Researcher: A lone tryptophan lies among the strands of this site on SsgA, a Streptomyces sporulation and cell division protein.

The target sequence is: MPQHPVAPLPAPRVLTRPMAMELLTPDVAVRIDTTVGYDSRDPHALSIAFHLLGEDTVVWRVDREMILTGSLQPAGDGEVRLRPAPDGGLLLRLGRAGQRAVVRCEQEALGRFVRDTFVLVPQGTEERHIDWGPLLASLRR

The starting minibinder is: QSESILLRMLRSILRGLGLSEEEREEIVERAARALEAAAEEDDDDDEEVEEIVRSILIAVRKYLR

Predicted starting complex, target first:
């Protein structure tokens, strides 16, 4: 039972933006249509949605702080890994070892999107946007 | 879906190139076997994965000529 009243949650804020990304191979880069998204109810993460022909849309959740780190140096040790590209872009390495897709995007474009998310939900204020009610309710079941 | 994001991207690319469903699934299945075999021998080598994908795309381009 809480000892203090719970502050009201801020109104949800959502951003979405189309973004060009490319699947890389040594000799060939192939355009993949992509949408990046942010929802303040999940304040630490971006969604990266890959729109594939004849396939269900594939959505990856990526920590927004990892984007900033990955723009400067390798970041991540799981199924989402980031690093700067030699040509000044950003490389996303997605999937399990031995089966990773390497996808390139423009570092400036993704960086602007991340900066816009920090305008909506400043760093250090993320907890204020999380509704713990559904999780707590599920634990009582 | 248990299929890797890489294989799903490959299928999308093949569809955009106009390959038939039978052709796409054969190529994707061959790619999946090659990637699985490479992973059994290898730790975490993205270069081998990229070469497998490259060789498939080159072969497809030759086939379409």
């Amino acid at each position: 039972m809480p000892q203090h009243p719970v502050a009201p949650l801020p109104a949800p804020r959502v951003l979405t933006r189309p973004m060009a990304m490319e699947l890389l191979t040594p000799d060939v880069a192939v355009r993949i249509d992509t949408t990046v998204g942010y929802d303040s109810r999940d304040p630490h993460a971006l969604s990266i949605a890959f729109h594939l022909l004849g396939e269900d849309t594939v959505v990856w959740r990526v920590d927004r702080e990892m984007i900033l780190t990955g723009s400067l140096q390798p970041a991540g040790d799981g199924e989402v890994r980031l690093r700067p590209a030699p040509d000044g872009g950003l490389l996303l390495r997605l999937g399990r070892a031995g089966q990773r897709a390497v996808v390139r995007c423009e570092q400036e474009a993704l960086g602007r999107f991340v900066r816009d998310t920090f305008v909506l939900v400043p760093q250090g204020t993320e907890e204020r946007h999380i509704d713990w009610g559904p999780l707590l309710a599920s634990l009582r079941r | 879906q248990s299929e890797s994001i890489l294989l799903r991207m490959l299928r999308s690319i093949l569809r955009g190139l106009g390959l038939s469903e039978e052709e796409r699934e054969e190529i994707v299945e061959r790619a999946a076997r090659a990637l699985e075999a490479a992973a059994e021998e290898d730790d975490d080598d993205d270069e081998e994965v990229e070469e497998i994908v490259r060789s498939i795309l080159i072969a497809v381009r030759k086939y379409l000529r």

How do they meet?

Modeller: The structures and binding outcomes here are all computed, not measured. The binder's first helix lies against target Trp60, Phe50 and Leu23. An acidic binder loop faces target arginines, and the third helix runs past target Thr25, Pro26 and Asp27.

Researcher: Is binding up, down or flat after p.Arg54Ser in the binder?

Modeller: Up, as predicted. In the third helix, arginine lies against target Pro26 and forms a salt bridge with Asp27. Serine instead touches target Thr25 and hydrogen bonds to Asp27, so a short polar group may fit this turn better. This design becomes the reference.

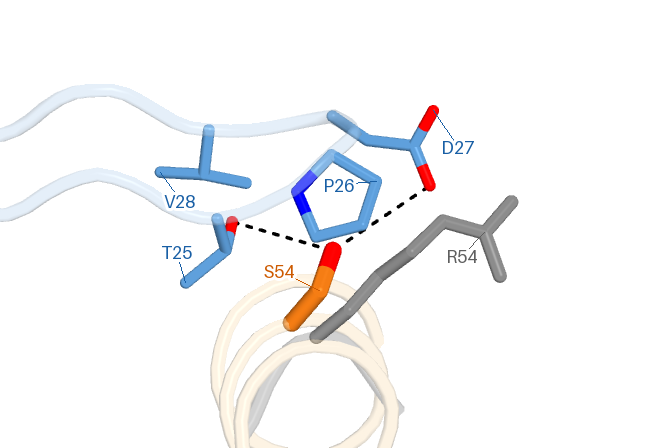
The p.Arg54Ser change, old side chain gray and new orange, with target Thr25, Pro26 and Asp27 in blue. Throughout, dashed lines are the polar contacts of just the one model drawn; some don't hold up in repeat predictions, and the text doesn't count them.

Researcher: Does p.Met9Ser reduce the binder's affinity?

Modeller: Yes, predicted affinity falls sharply. Methionine reaches from the first helix to target Leu23, Phe50 and Val103. Serine is probably too small and polar to fill that hydrophobic patch, and no reliable binding arrangement emerges.

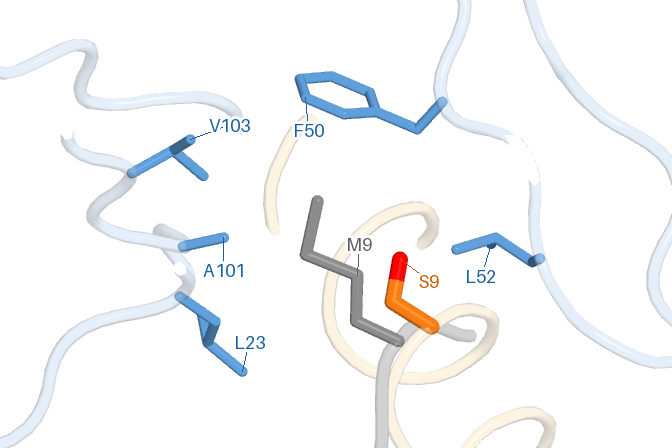
The p.Met9Ser change, overlaid on the earlier pose, near target Leu23, Phe50 and Val103.

Researcher: What does p.Asp46Pro do to the strength of the complex?

Modeller: It greatly weakens the modelled complex. This loop aspartate forms salt bridges with target Arg93 and Arg100. Proline removes the charge and restricts the backbone; either could matter, as the variant's placement is uncertain.

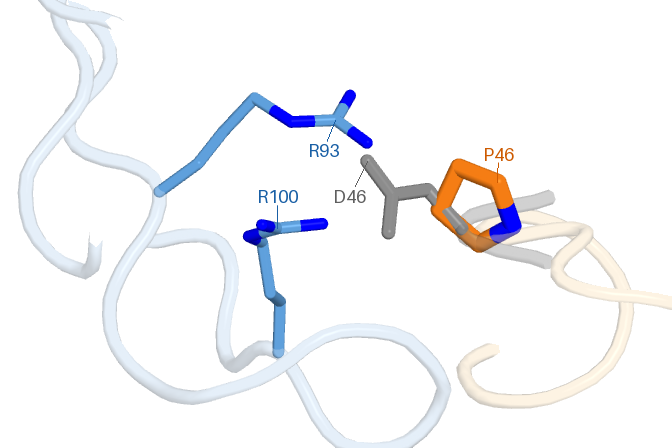
The p.Asp46Pro change beside target Arg93 and Arg100.

Researcher: Is p.Leu6Met an improvement in binding?

Modeller: No, a large predicted regression. This first-helix leucine nestles against target Leu23, Gln99, Arg100 and Ala101. Methionine is also hydrophobic but gives no dependable pose, suggesting that leucine's branched shape matters.

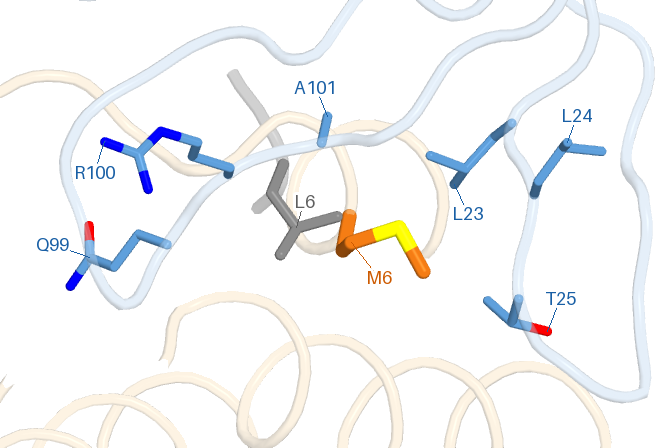
The p.Leu6Met change, overlaid on the earlier pose, near target Leu23, Gln99 and Ala101.

Researcher: Could p.Ser12Glu cost the binder some grip?

Modeller: Yes, the predicted grip loosens greatly. Serine, in the first helix, touches target Leu52 and hydrogen bonds to the Leu53 backbone. The variant cannot be placed confidently; glutamate may be too long, and it lacks serine's donor hydroxyl.

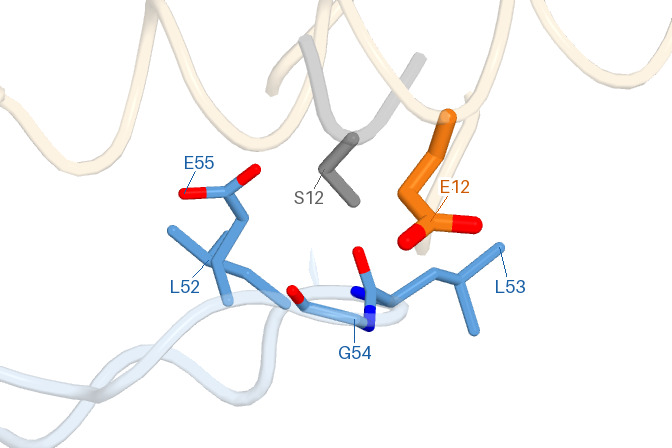
The p.Ser12Glu change, overlaid on the earlier pose, near target Leu52, Leu53 and Glu55.

Researcher: Up, down or flat after p.Glu51Ile?

Modeller: Down, in the prediction. Both side chains only graze target Pro26 from the third helix, so the contacts do not explain the loss.

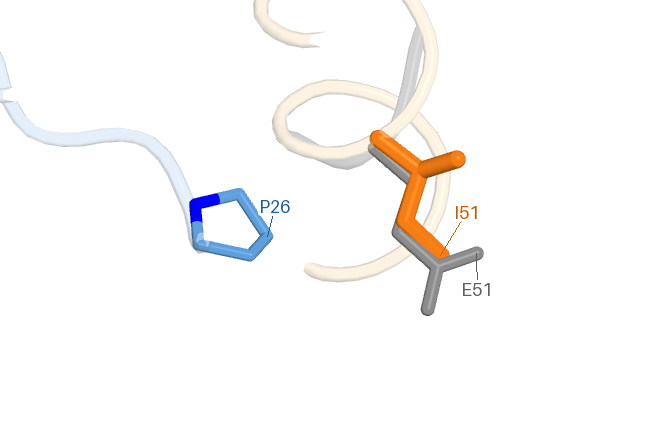
The p.Glu51Ile change beside target Pro26.

Researcher: Does p.Arg11Gln lower affinity?

Modeller: Yes, computed affinity drops steeply. This first-helix arginine pairs with target Glu55, a salt bridge neutral glutamine cannot make. That may contribute, but without a trustworthy pose the cause stays open.

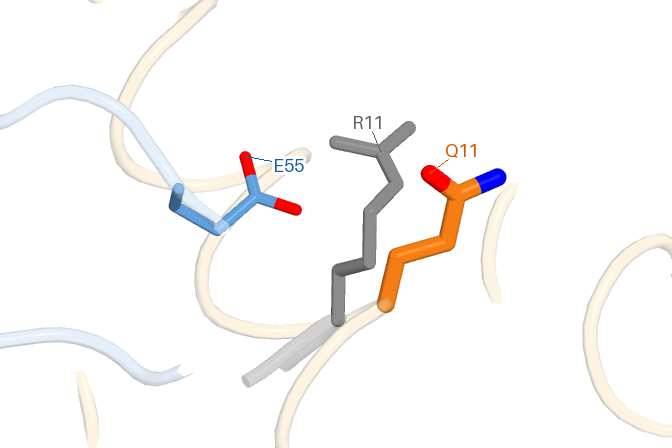
The p.Arg11Gln change, overlaid on the earlier pose, near target Glu55.

Researcher: How does p.Ile5Arg affect the complex's strength?

Modeller: It is predicted to weaken it severely. Isoleucine, early in the first helix, rests on target Trp60 and Leu94. Arginine would presumably bury a charge among these hydrophobic groups, and no convincing complex results.

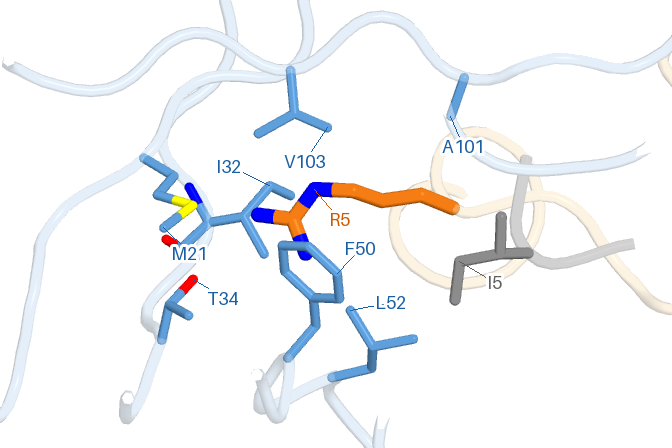
The p.Ile5Arg change, overlaid on the earlier pose, near target Phe50, Leu52 and Val103.

Researcher: Does p.Leu35Phe improve binding?

Modeller: Yes, a predicted improvement. From the second helix, leucine only brushes target Gly98 and Gln99, whereas phenylalanine settles against Gln99, probably helped by its broad ring. Binder Ser54 also gains a hydrogen bond to the target's Asp27 backbone. The change joins p.Arg54Ser in the reference.

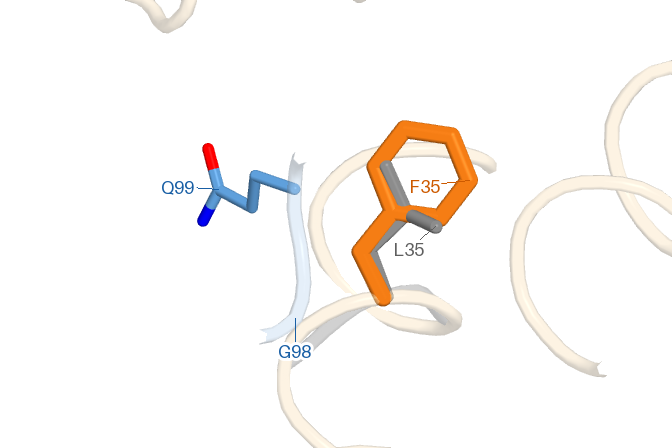
The p.Leu35Phe change beside target Gly98 and Gln99.

Researcher: Could p.Met9Tyr loosen the grip?

Modeller: Yes, the modelled grip is far looser, with no clear pose. Since serine also fares badly here, the patch at target Leu23, Phe50 and Val103 seems to need methionine's flexible, nonpolar chain rather than bulk alone.

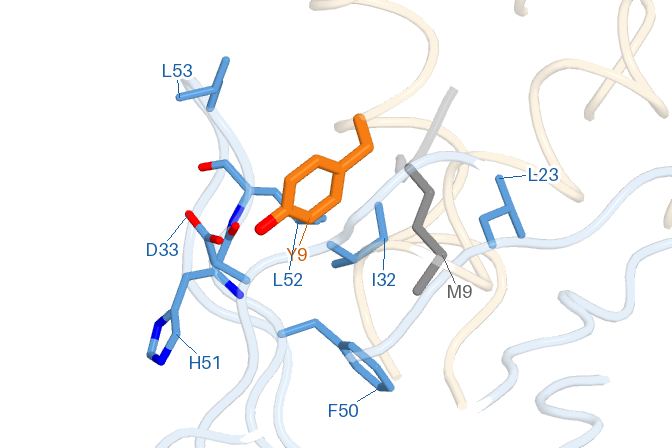
The p.Met9Tyr change, overlaid on the earlier pose, near target Leu23, Ile32 and Phe50.

Researcher: Is binding up, down or flat with p.Arg15Asn?

Modeller: Predicted binding is down. This first-helix position keeps its contact and backbone hydrogen bond with target Leu53 but loses the Gly54 contact and Glu55 salt bridge. Binder Ile5 gains target Phe50, while binder Ser54 loses a hydrogen bond to target Thr25. Small, polar asparagine may offer too little in return.

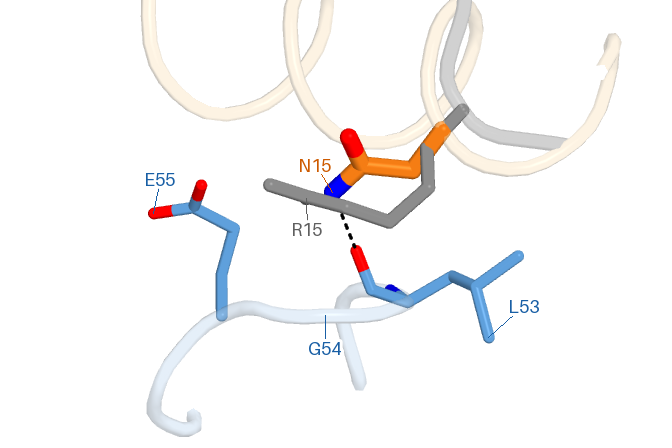
The p.Arg15Asn change beside target Leu53, Gly54 and Glu55.

Researcher: Does p.Ile5Leu reduce affinity?

Modeller: No, predicted affinity seems steady. Leucine keeps isoleucine's contacts with target Val58, Trp60 and Leu94 and adds Phe50 and Ala101, while binder Met9 reaches target Ile32. Either isomer apparently covers the patch adequately. The reference keeps isoleucine.

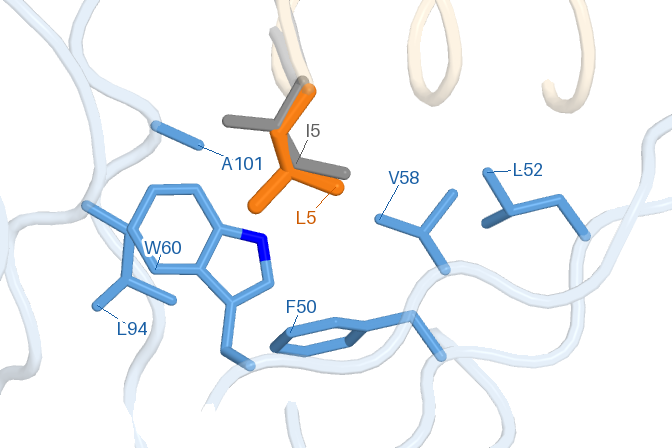
The p.Ile5Leu change beside target Phe50, Val58, Trp60 and Leu94.

Researcher: What does p.Val49Gln do to the complex's strength?

Modeller: It weakens it, as modelled. Both residues meet target Gly98 from the third helix, and glutamine adds a hydrogen bond to its backbone. Binder Asp46 gains target Val102, but binder Ser54 loses its bond to target Thr25. The longer side chain may nudge the helix out of place.

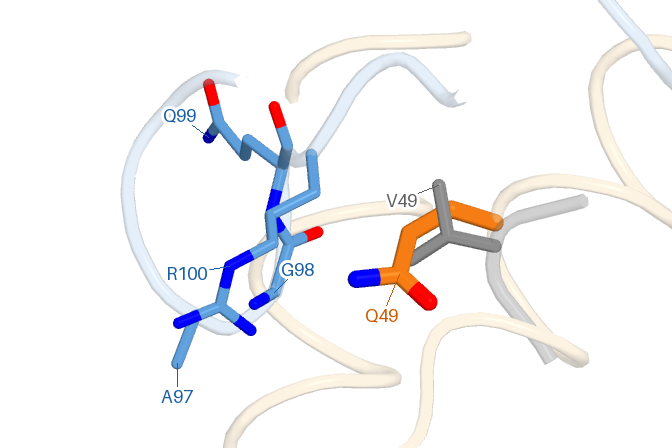
The p.Val49Gln change beside target Ala97, Gly98 and Gln99.

Researcher: Is the p.Ser4Lys design an improvement?

Modeller: No, a major predicted regression. Just before the first helix, serine touches and hydrogen bonds to target Gln99. Long, charged lysine may not fit so close an approach, though its placement is unresolved.

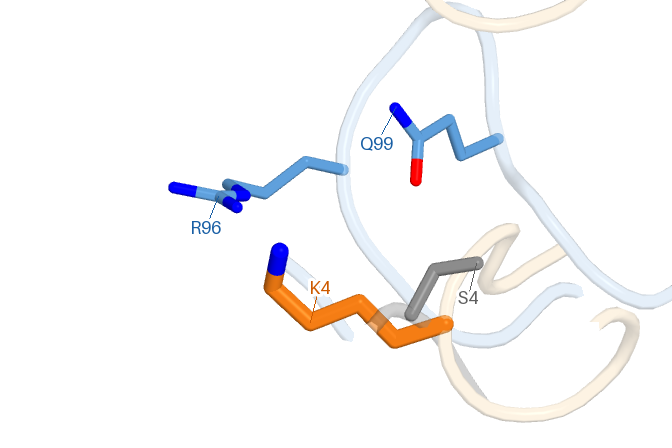
The p.Ser4Lys change, overlaid on the earlier pose, near target Arg96 and Gln99.

Researcher: Could p.Ser4Gln cost some grip?

Modeller: Yes, much of the predicted grip goes, again without a reliable pose. Glutamine is neutral and can hydrogen bond, so length seems the likelier problem for both replacements beside target Gln99.

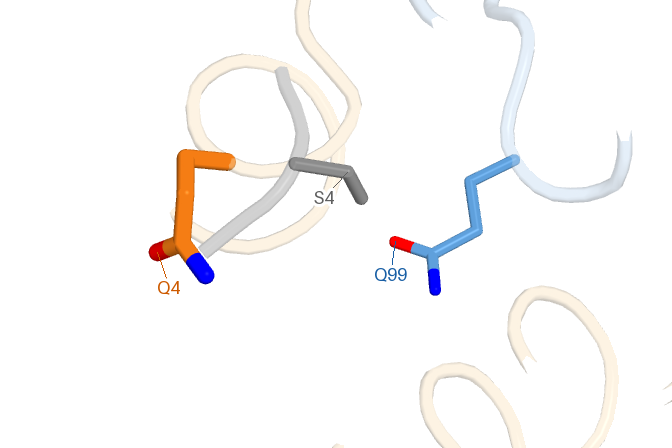
The p.Ser4Gln change, overlaid on the earlier pose, near target Gln99.

Researcher: Up, down or flat after p.Arg15Ile?

Modeller: Up, in the prediction. Of arginine's contacts, isoleucine keeps only the packing against target Leu53. Binder Arg11 also loses its salt bridge to target Glu55, while binder Arg8 now leans on that glutamate and binder Met9 on target Ile32. Given asparagine's result, hydrophobic contact with target Leu53 appears worth more here than the hydrogen bond. The reference takes this change.

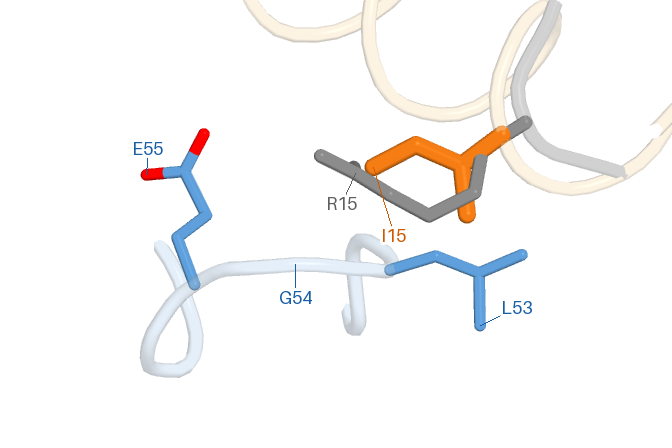
The p.Arg15Ile change beside target Leu53, Gly54 and Glu55.

Researcher: Does p.Glu50Leu reduce affinity?

Modeller: No, predicted affinity rises. In the third helix, glutamate lies against target Pro26, whereas leucine meets target Val102, plausibly a better hydrophobic match. Binder Asp46 gains a hydrogen bond to the target's Arg100 backbone, though binder Met9 loses target Ile32. This change also enters the reference.

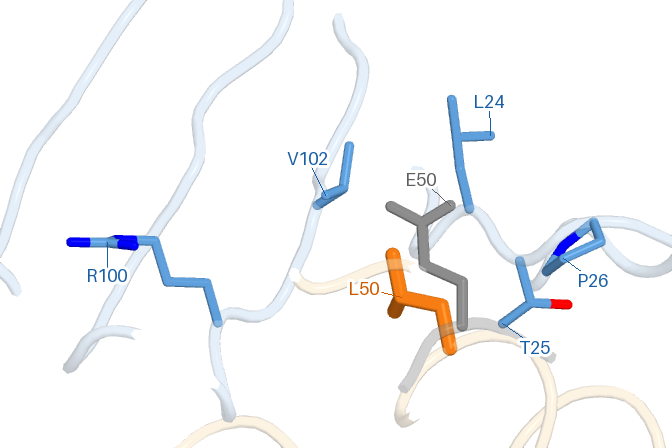
The p.Glu50Leu change beside target Pro26, Arg100 and Val102.

Researcher: What does p.Leu6Ser do to the strength of the complex?

Modeller: It greatly weakens the predicted complex, leaving the pose uncertain. Serine probably cannot fill leucine's space against target Leu23 and Ala101. Together with the methionine result, that suggests both size and shape count.

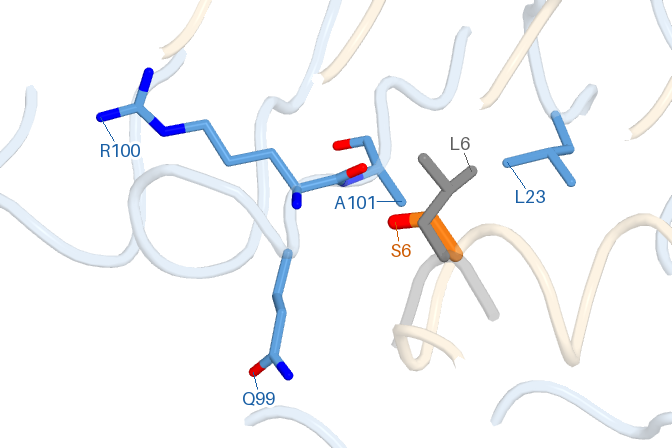
The p.Leu6Ser change, overlaid on the earlier pose, near target Leu23, Gln99 and Ala101.

Researcher: Which design is best overall?

Modeller: The one combining p.Arg54Ser, p.Leu35Phe, p.Arg15Ile and p.Glu50Leu. It is predicted to bind far better than the start, with a confidently modelled interface.

Its sequence is: QSESILLRMLRSILIGLGLSEEEREEIVERAARAFEAAAEEDDDDDEEVLEIVSSILIAVRKYLR

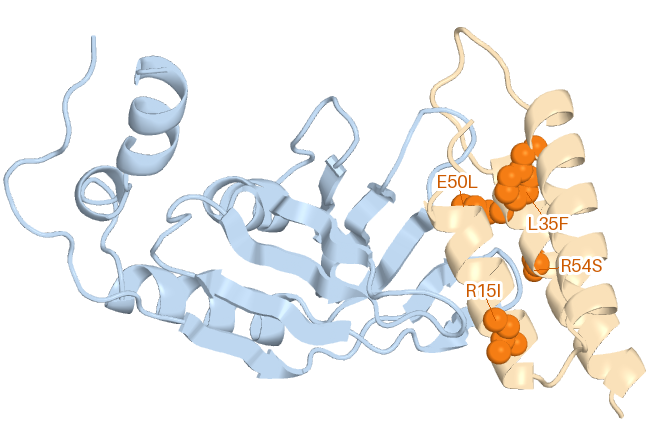
The final complex, target pale blue and binder pale orange, with side chains that differ from the start as orange spheres.

Researcher: What does this target want from a binder?

Modeller: The predictions favor a closely fitted hydrophobic face on the first helix: isoleucine or leucine at binder position 5 against target Trp60, with binder Leu6 and Met9 around target Leu23. Flanking it, binder Ser4 and Ser12 supply small hydrogen-bonding groups, and binder Asp46 offers a negative charge to target Arg93 and Arg100. Binder Arg11 is worth keeping, although its salt bridge appears dispensable.

Around that core, they favor binder Ile15, Phe35 and Leu50 packing against target Leu53, Gln99 and Val102 respectively, and a short polar residue at binder position 54 beside target Asp27. They argue against charging or substantially reshaping the hydrophobic face, lengthening the flanking serines, or putting proline at binder position 46, glutamine at 49 or isoleucine at 51.